Mutating a minibinder against a TetR family protein

The target was a TetR family transcriptional regulator C-terminal domain-containing protein.

Target sequence: SLASSADTSVDGADYYRSAYRRFRETIRAGLTADVRDGREPATMDPVRGAKQLLALYDGLRLQSLLTADTDVVDEFDRAATRMRRGWSEQYEQPTYWDIPIAPRT

Starting binder sequence: SNDEALVALFVDEGRSRVVSKLSLFLLIHSVVQEVARSGIEDRDEILEDAYERLKEKISKNYPHLSDEEVEERARRIMQSDYFKRVLRNA

Structure prediction before any mutation:
């Protein structure tokens, strides 16, 4: 039933499921080492970071498959840089109310 | 393995090693997808097309590298087990 359901929208779902788990653990372990070695701040949560980086990576891999005009490496580097800044700056979830939209120069 | 040595060629000071590795893997996947979309069927022509695309993407995404460094990095990717596996599975 797993092979016949909505969670098999991409052929090779079993391959992706197994590779997904291993790859996410590899990312988590690497982030743990980055924290230990001082390349990422002690406030960074390697479990959460791995989920976020893998989601970004997988989404951009999908774009590279489905479109010819996305510079996926550039988009990854830009987004990952923003994530890393959030890990360093003790980011707090914004409280959304009427937030003015101001142009940048 | 070969993958760690390859990643080391693309790690910049101040970047996470994990981020550098994922960035490199996306570059490789992007090239392989472009080669697959090209419609080239001859194996030698596929490899030549991949090599040229690797050089273009490395040059664009690592602009501090000299032309000679770009060529070397592209050759190293072409020789890697990771690239060969990604290309085979495409």
């Amino acid at each position: 039933s797993l092979a016949s359901s909505a969670d098999t929208s991409v052929d090779g779902a079993d391959y992706y499921r197994s590779a997904y788990r291993r790859f996410r653990e590899t990312i988590r372990a690497g982030l743990t080492a980055d924290v230990r070695d001082g390349r990422e701040p002690a406030t960074m949560d390697p479990v959460r970071g791995a989920k976020q980086l893998l989601a970004l990576y997988d989404g951009l891999r999908l774009q590279s498959l489905l479109t010819a005009d996305t510079d996926v490496v550039d988009e990854f580097d830009r987004a990952a840089t923003r994530m890393r800044r959030g890990w360093s700056e003790q980011y707090e979830q914004p409280t959304y109310w009427d937030i003015p939209i101001a142009p940048r120069t | 393995s070969n993958d760690e040595a390859l990643v080391a060629l693309f790690v910049d000071e101040g970047r996470s090693r994990v981020v550098s590795k994922l960035s490199l893997f996306l570059l490789i996947h992007s090239v392989v997808q472009e080669v697959a979309r090209s419609g080239i069927e001859d194996r030698d022509e596929i490899l030549e097309d991949a090599y040229e695309r690797l050089k273009e993407k490395i040059s664009k995404n690592y602009p501090h590298l000299s032309d000679e460094e770009v060529e070397e990095r592209a050759r190293r990717i072409m020789q890697s087990d990771y690239f060969k596996r990604v290309l085979r599975n495409a």

Every structure described here, and every gain, loss or lack of change in binding, was computed rather than measured.

1. After S23→A, predicted affinity was maintained relative to the starting design, which remained the template (the best design so far). In binder helix 2, S23 had rested against target F76 and hydrogen-bonded to target D77. Alanine, lacking the hydroxyl, kept only the contact with F76. A backbone hydrogen bond from binder G14 to target R84 also disappeared, so neither bond seemed essential.

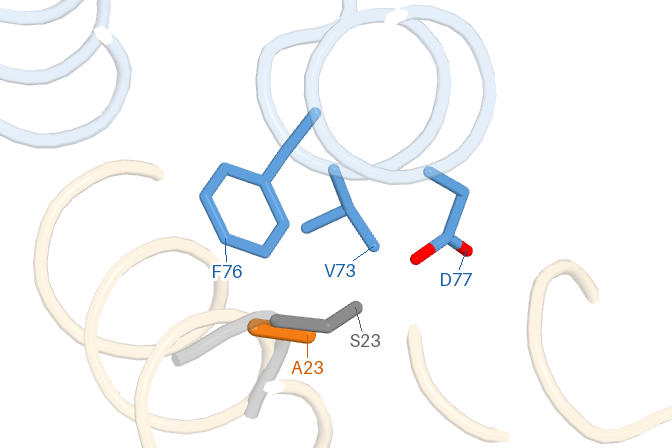
S23→A beside target V73, F76 and D77, with the old side chain in gray, the new one in orange and target residues in blue. Here and below, any dashes link polar atoms that lie close in one sampled model; the text goes by what most predictions agree on, which may be fewer bonds.

2. With R17→M, the binder was predicted to hold the target about as tightly. The arginine, in helix 2, had only grazed target D34 and R39, while the methionine made a backbone hydrogen bond to D34. The charged side chain had probably contributed little. The mutation was not kept.

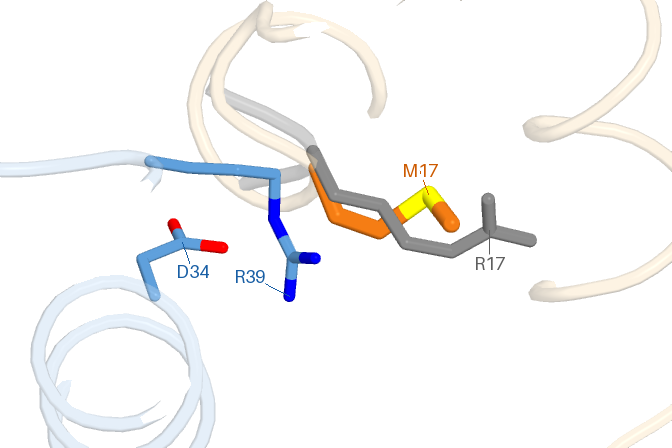
R17→M with target D34 and R39.

3. For the L22→K mutant, modelled binding persisted essentially unchanged, and the template stood. In helix 2, leucine had lain against target I27, L53, Y57 and F76; lysine exchanged L53 for target F23 and kept the rest. Binder V18 also gained a backbone hydrogen bond to target D34. Lysine carries its charge at the end of a long hydrocarbon stem, which may have stood in for leucine.

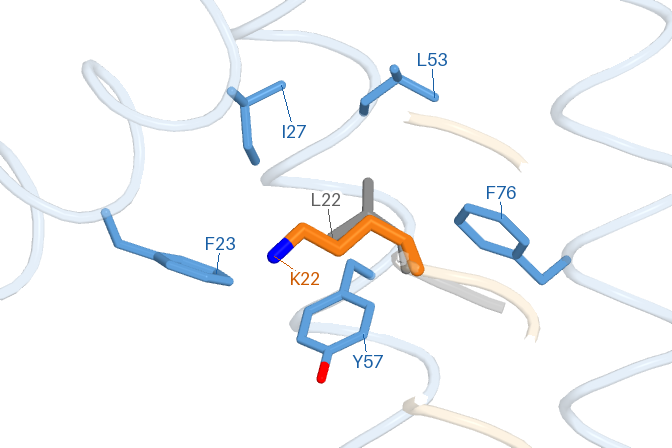
L22→K among target F23, I27, L53, Y57 and F76.

4. Modelling L26→P suggested far poorer binding, and the mutant was discarded. From the middle of helix 2, leucine had contacted target Y57, L60, R61 and F76. With proline, the binder could not be placed reliably on the target. Proline lacks the backbone NH that a helix uses for hydrogen bonding, so it plausibly distorted the helix as well as removing leucine's packing.

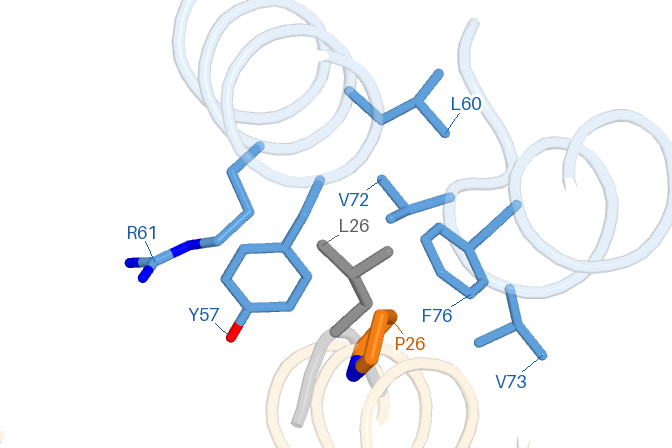
L26→P with target Y57, L60, R61, V72, V73 and F76.

5. Predicted affinity following S23→D decreased, so the template was retained. Aspartate still touched target F76, but serine's hydrogen bond to target D77 gave way to a close approach of negative charges. Since alanine had lost that bond harmlessly, repulsion from a carboxylate held on a short side chain was the likelier cause.

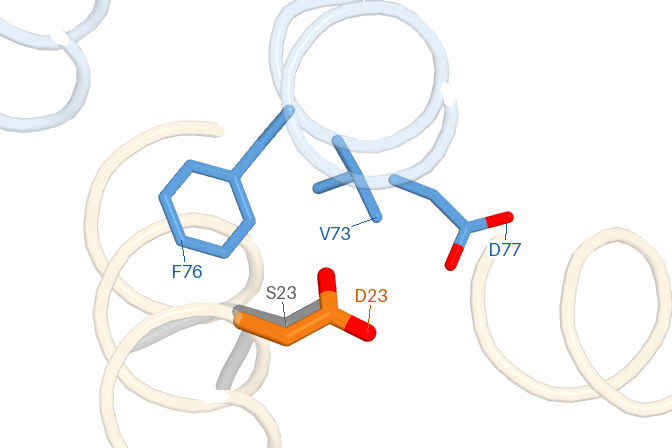
S23→D near target V73, F76 and D77.

6. With N61→Y, the binder was predicted to bind more tightly, and this mutant became the template. In helix 3, asparagine had touched only target V73. Tyrosine kept that contact, extended across target D71 and D74, and hydrogen-bonded to D71. A broad ring tipped with a hydroxyl probably suited this partly nonpolar, partly acidic patch. Elsewhere, binder Y82 gained a hydrogen bond to target Y57, which may have helped, while binder G14 lost its backbone bond to target R84.

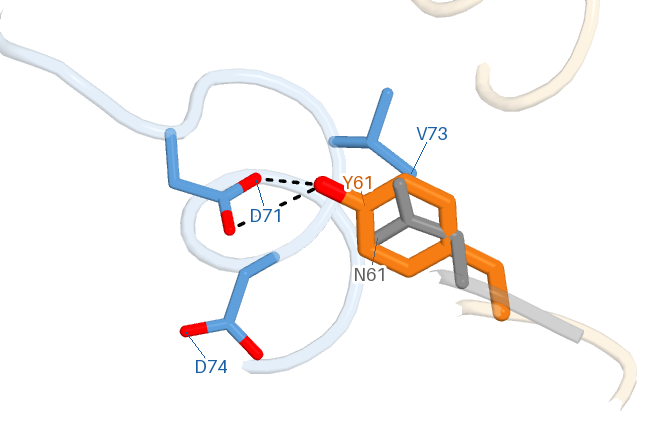
N61→Y with target D71, V73 and D74.

7. For the L26→I mutant, computed binding deteriorated, and the N61→Y template stayed. Isoleucine kept target Y57, L60 and F76 and reached V72 and V73, but lost R61. Backbone hydrogen bonds gained between binder G14 and target R84, and binder V18 and target D34, did not compensate. Isoleucine matches leucine in size but branches next to the backbone, so shape probably mattered here.

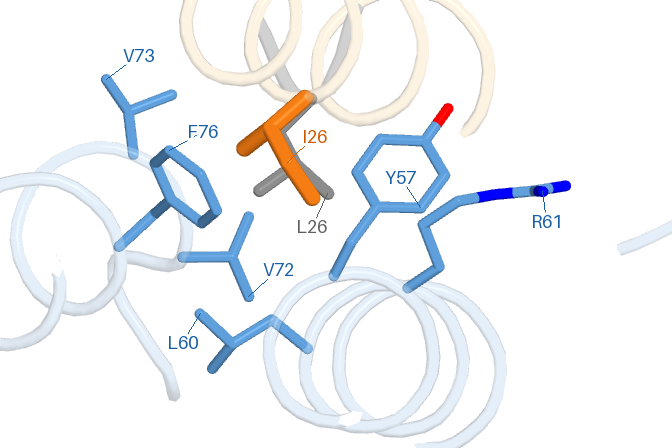
L26→I among target Y57, L60, R61, V72, V73 and F76.

8. Modelling S30→A suggested unchanged binding, and it was not carried forward. At this helix 2 position, serine and alanine alike only brushed target V72. The hydroxyl had no hydrogen-bonding partner on the target, so there was apparently little to lose by removing it.

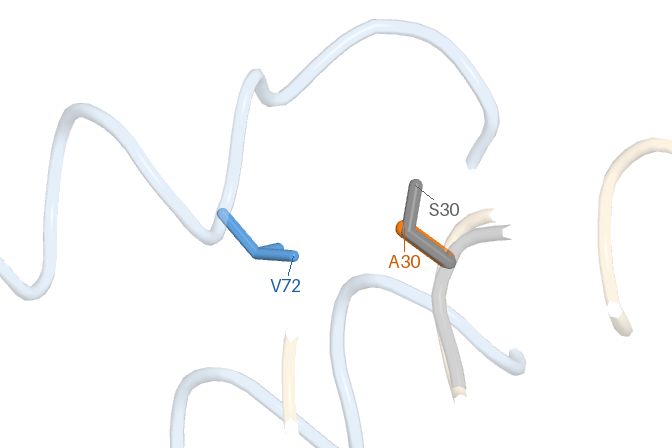
S30→A beside target V72.

9. Relative to the template, predicted affinity fell after S23→V, and serine was kept. Valine touched target F76 but could not hydrogen-bond to target D77. Along the helix, binder L26, L27 and Q33 lost contact with target L60, V73 and S64, respectively. Given that alanine had been tolerated, valine's branched bulk may have shifted how the helix sat.

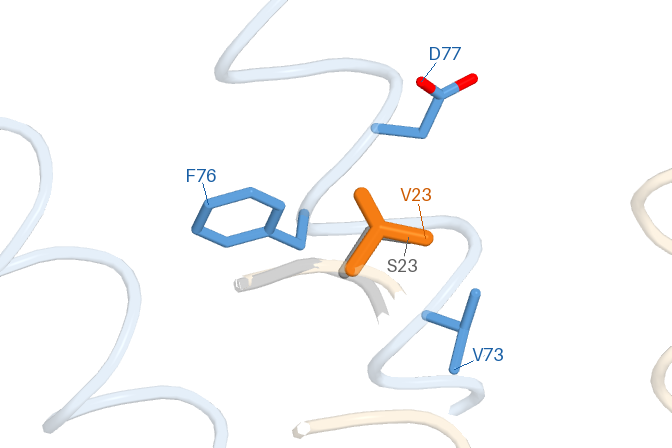
S23→V with target V73, F76 and D77.

10. With R17→F, the binder was expected to bind about as tightly, leaving the template unchanged. In this template, R17 made a backbone hydrogen bond to target D34, and phenylalanine preserved it. Binder S16 gained a hydrogen bond to target E40, binder V18 a backbone bond to target D34, and binder V19 a contact with target R84, while binder Q33 lost target S64. The added contacts brought no clear benefit, and the side chain at 17 again seemed unimportant.

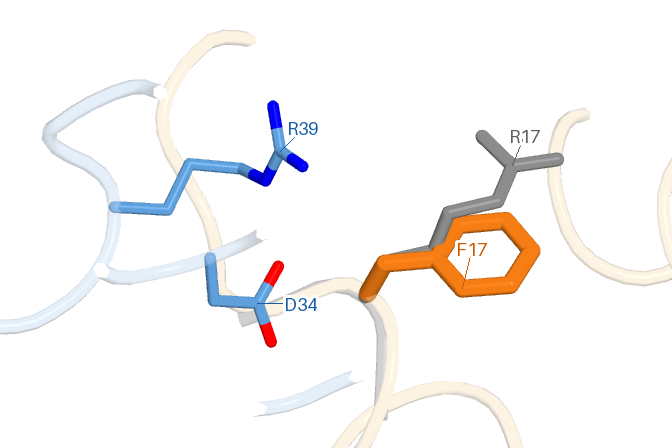
R17→F near target D34 and R39.

11. For the S23→E mutant, predicted binding held steady, and the template was not replaced. Glutamate lay against target F76 and D77, losing serine's hydrogen bond and bringing its negative charge near D77. Binder L27 also lost target V73. The contacts did not explain why this was tolerated when aspartate, on the earlier template, was not. Perhaps the longer, more flexible chain eased the repulsion.

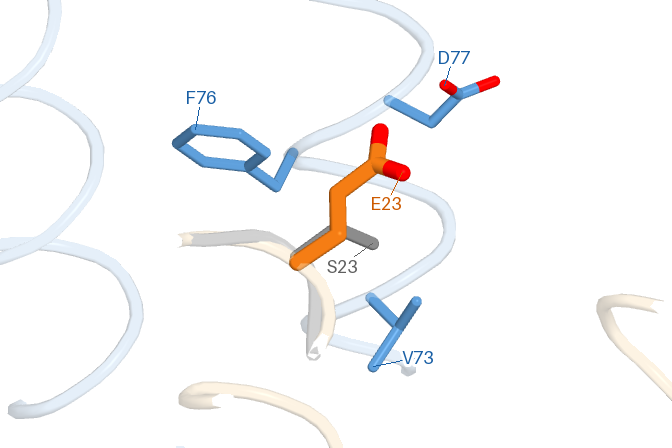
S23→E beside target V73, F76 and D77.

12. Modelling Q33→A pointed to much the same binding, so glutamine stayed. From helix 2, it had leaned on target S64 and L65, whereas alanine scarcely reached S64. Binder Y61 also lost its contact with target D74. Glutamine's packing therefore seemed dispensable: a residue can sit in an interface without doing much to hold it together.

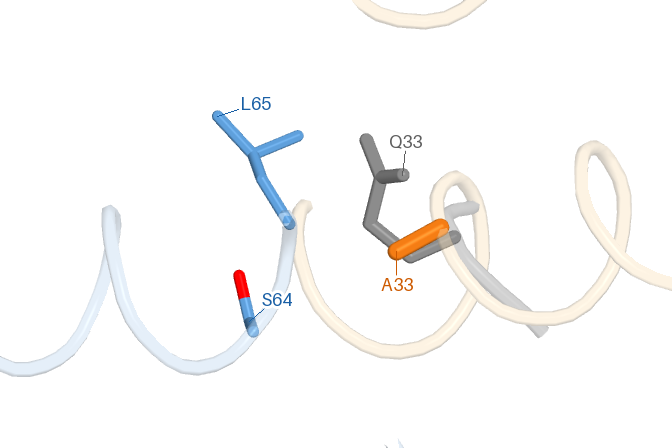
Q33→A with target S64 and L65.

13. Computed affinity following V18→Y dropped below the template's, and the mutant was set aside. Early in helix 2, valine had nestled against target I27, G30 and L31. Tyrosine lost L31, although binder G14 regained its backbone bond to target R84. Glycine has no side chain, so target G30 lets a small residue approach closely, and the aromatic ring was probably too large to sit the same way.

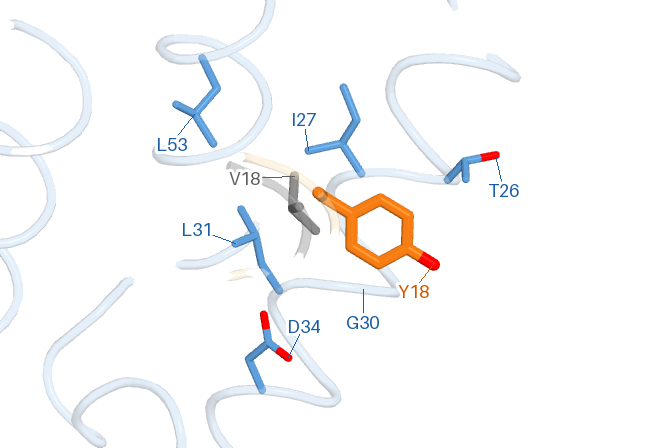
V18→Y among target T26, I27, G30, L31, D34 and L53.

14. With S16→K, the binder was predicted to bind less tightly, and the template stood. In the loop before helix 2, serine had hydrogen-bonded to target D34 and touched target E40. Lysine lost both and lay against target R39, forming no salt bridge with either acid. Binder V18 also lost target I27, while binder V19 gained target R84. A short, well-placed hydroxyl seemed more useful here than a long, positively charged chain.

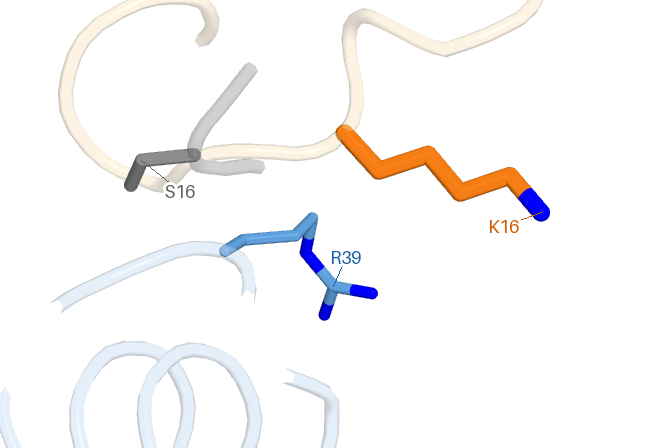
S16→K beside target R39, with the old binder laid onto the new pose.

15. For the V18→W mutant, modelled binding worsened, and valine was retained. Tryptophan kept target I27 and G30 and spread onto F23 and T26, but lost L31, as tyrosine had. Binder L22 also parted from target I27. Both aromatic mutants suggested that a compact fit reaching L31 counted for more than a larger surface.

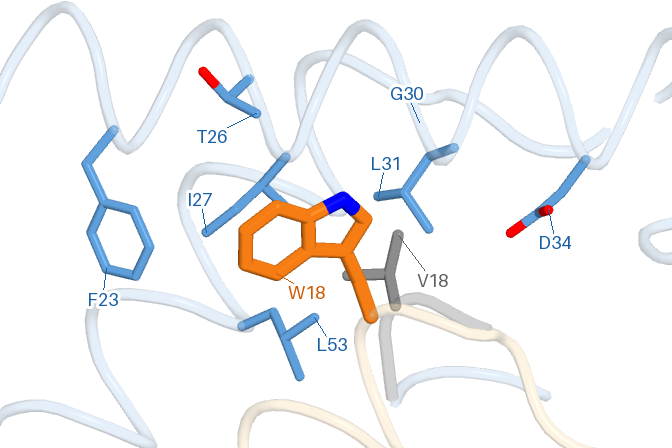
V18→W with target F23, T26, I27, G30, L31, D34 and L53.

16. Modelling V19→L suggested better binding, and N61→Y+V19→L became the template. In the preceding template, this helix 2 valine had contacted only target L53. Leucine kept L53 and also reached target R84, whose side chain offers a nonpolar stem below its charge. The longer reach may have filled the space better, and leucine's greater preference for helices could also have contributed.

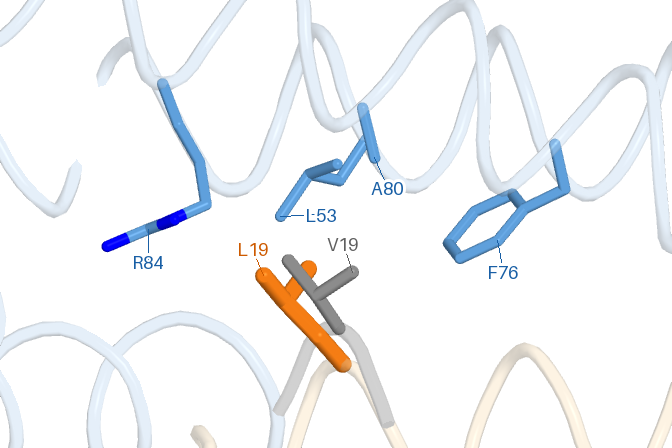
V19→L among target L53, F76, A80 and R84.

17. Predicted affinity following L26→F fell sharply against the new template, which was kept. Phenylalanine retained leucine's partners and added target V72 and V73. Binder L19 gained target A80, and binder Q33 hydrogen-bonded to the backbone of target S64. However, binder L22 lost target I27, binder Q33 lost target L65, and binder R37 lost its bond to the backbone of target T67. The ring may have levered the helix out of its preferred position.

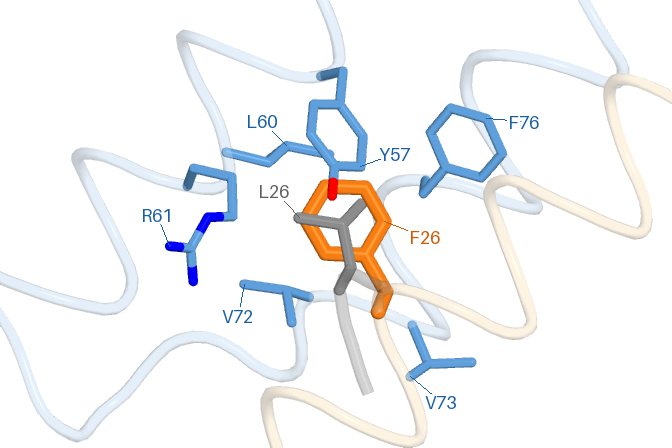
L26→F with target Y57, L60, R61, V72, V73 and F76.

18. With K60→N, the binder was predicted to bind about as tightly, and the mutation was not adopted. In helix 3, lysine had formed a salt bridge with target D71, whereas asparagine made no lasting contact with the target. The bridge apparently added little, as often happens when water competes for charged groups.

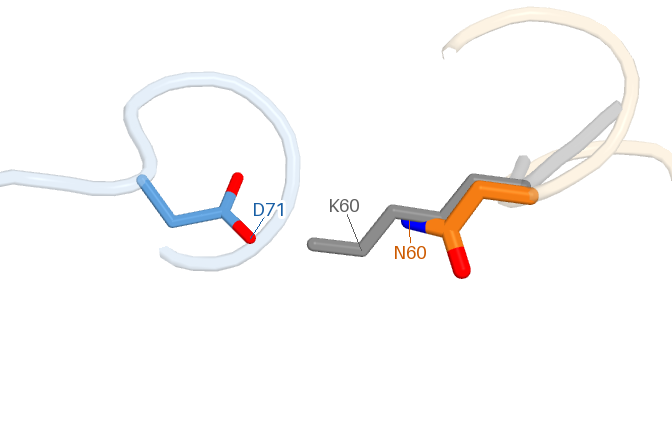
K60→N beside target D71.

The best design overall carried V19→L+N61→Y. It was predicted to bind far better than the starting design, and its interface was modelled with confidence.

Final binder sequence: SNDEALVALFVDEGRSRVLSKLSLFLLIHSVVQEVARSGIEDRDEILEDAYERLKEKISKYYPHLSDEEVEERARRIMQSDYFKRVLRNA

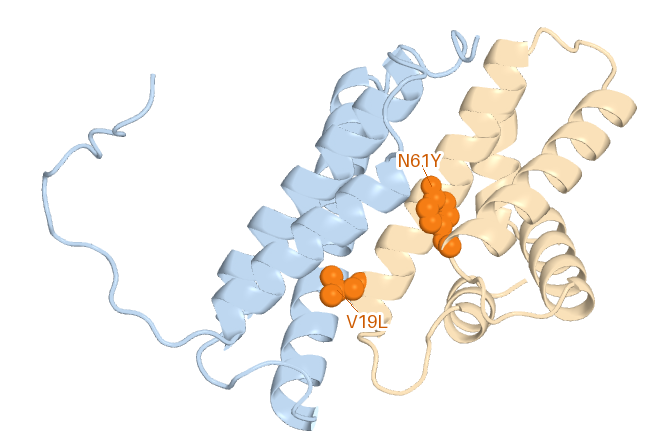
The whole final complex, with the target in pale blue, the binder in pale orange and the side chains changed by V19→L+N61→Y as orange spheres.

Taken together, the predictions favored a binder that laid closely fitting aliphatic side chains from helix 2 against the target's helices. Binder position 26 was especially sensitive, preferring leucine against target Y57, L60, R61 and F76. Position 18 favored compact valine against target I27, G30 and L31, and position 19 favored leucine reaching target L53 and R84. Outside that helix, the predictions favored serine at binder position 16, bonded to target D34, and tyrosine at 61, covering target D71, V73 and D74.

Binder positions 17, 22, 30, 33 and 60 tolerated the substitutions tried, and position 23 accepted alanine or glutamate in place of serine. The changes to avoid, as predicted, were proline, phenylalanine or isoleucine at 26, large aromatic rings at 18, lysine at 16, and aspartate or valine at 23.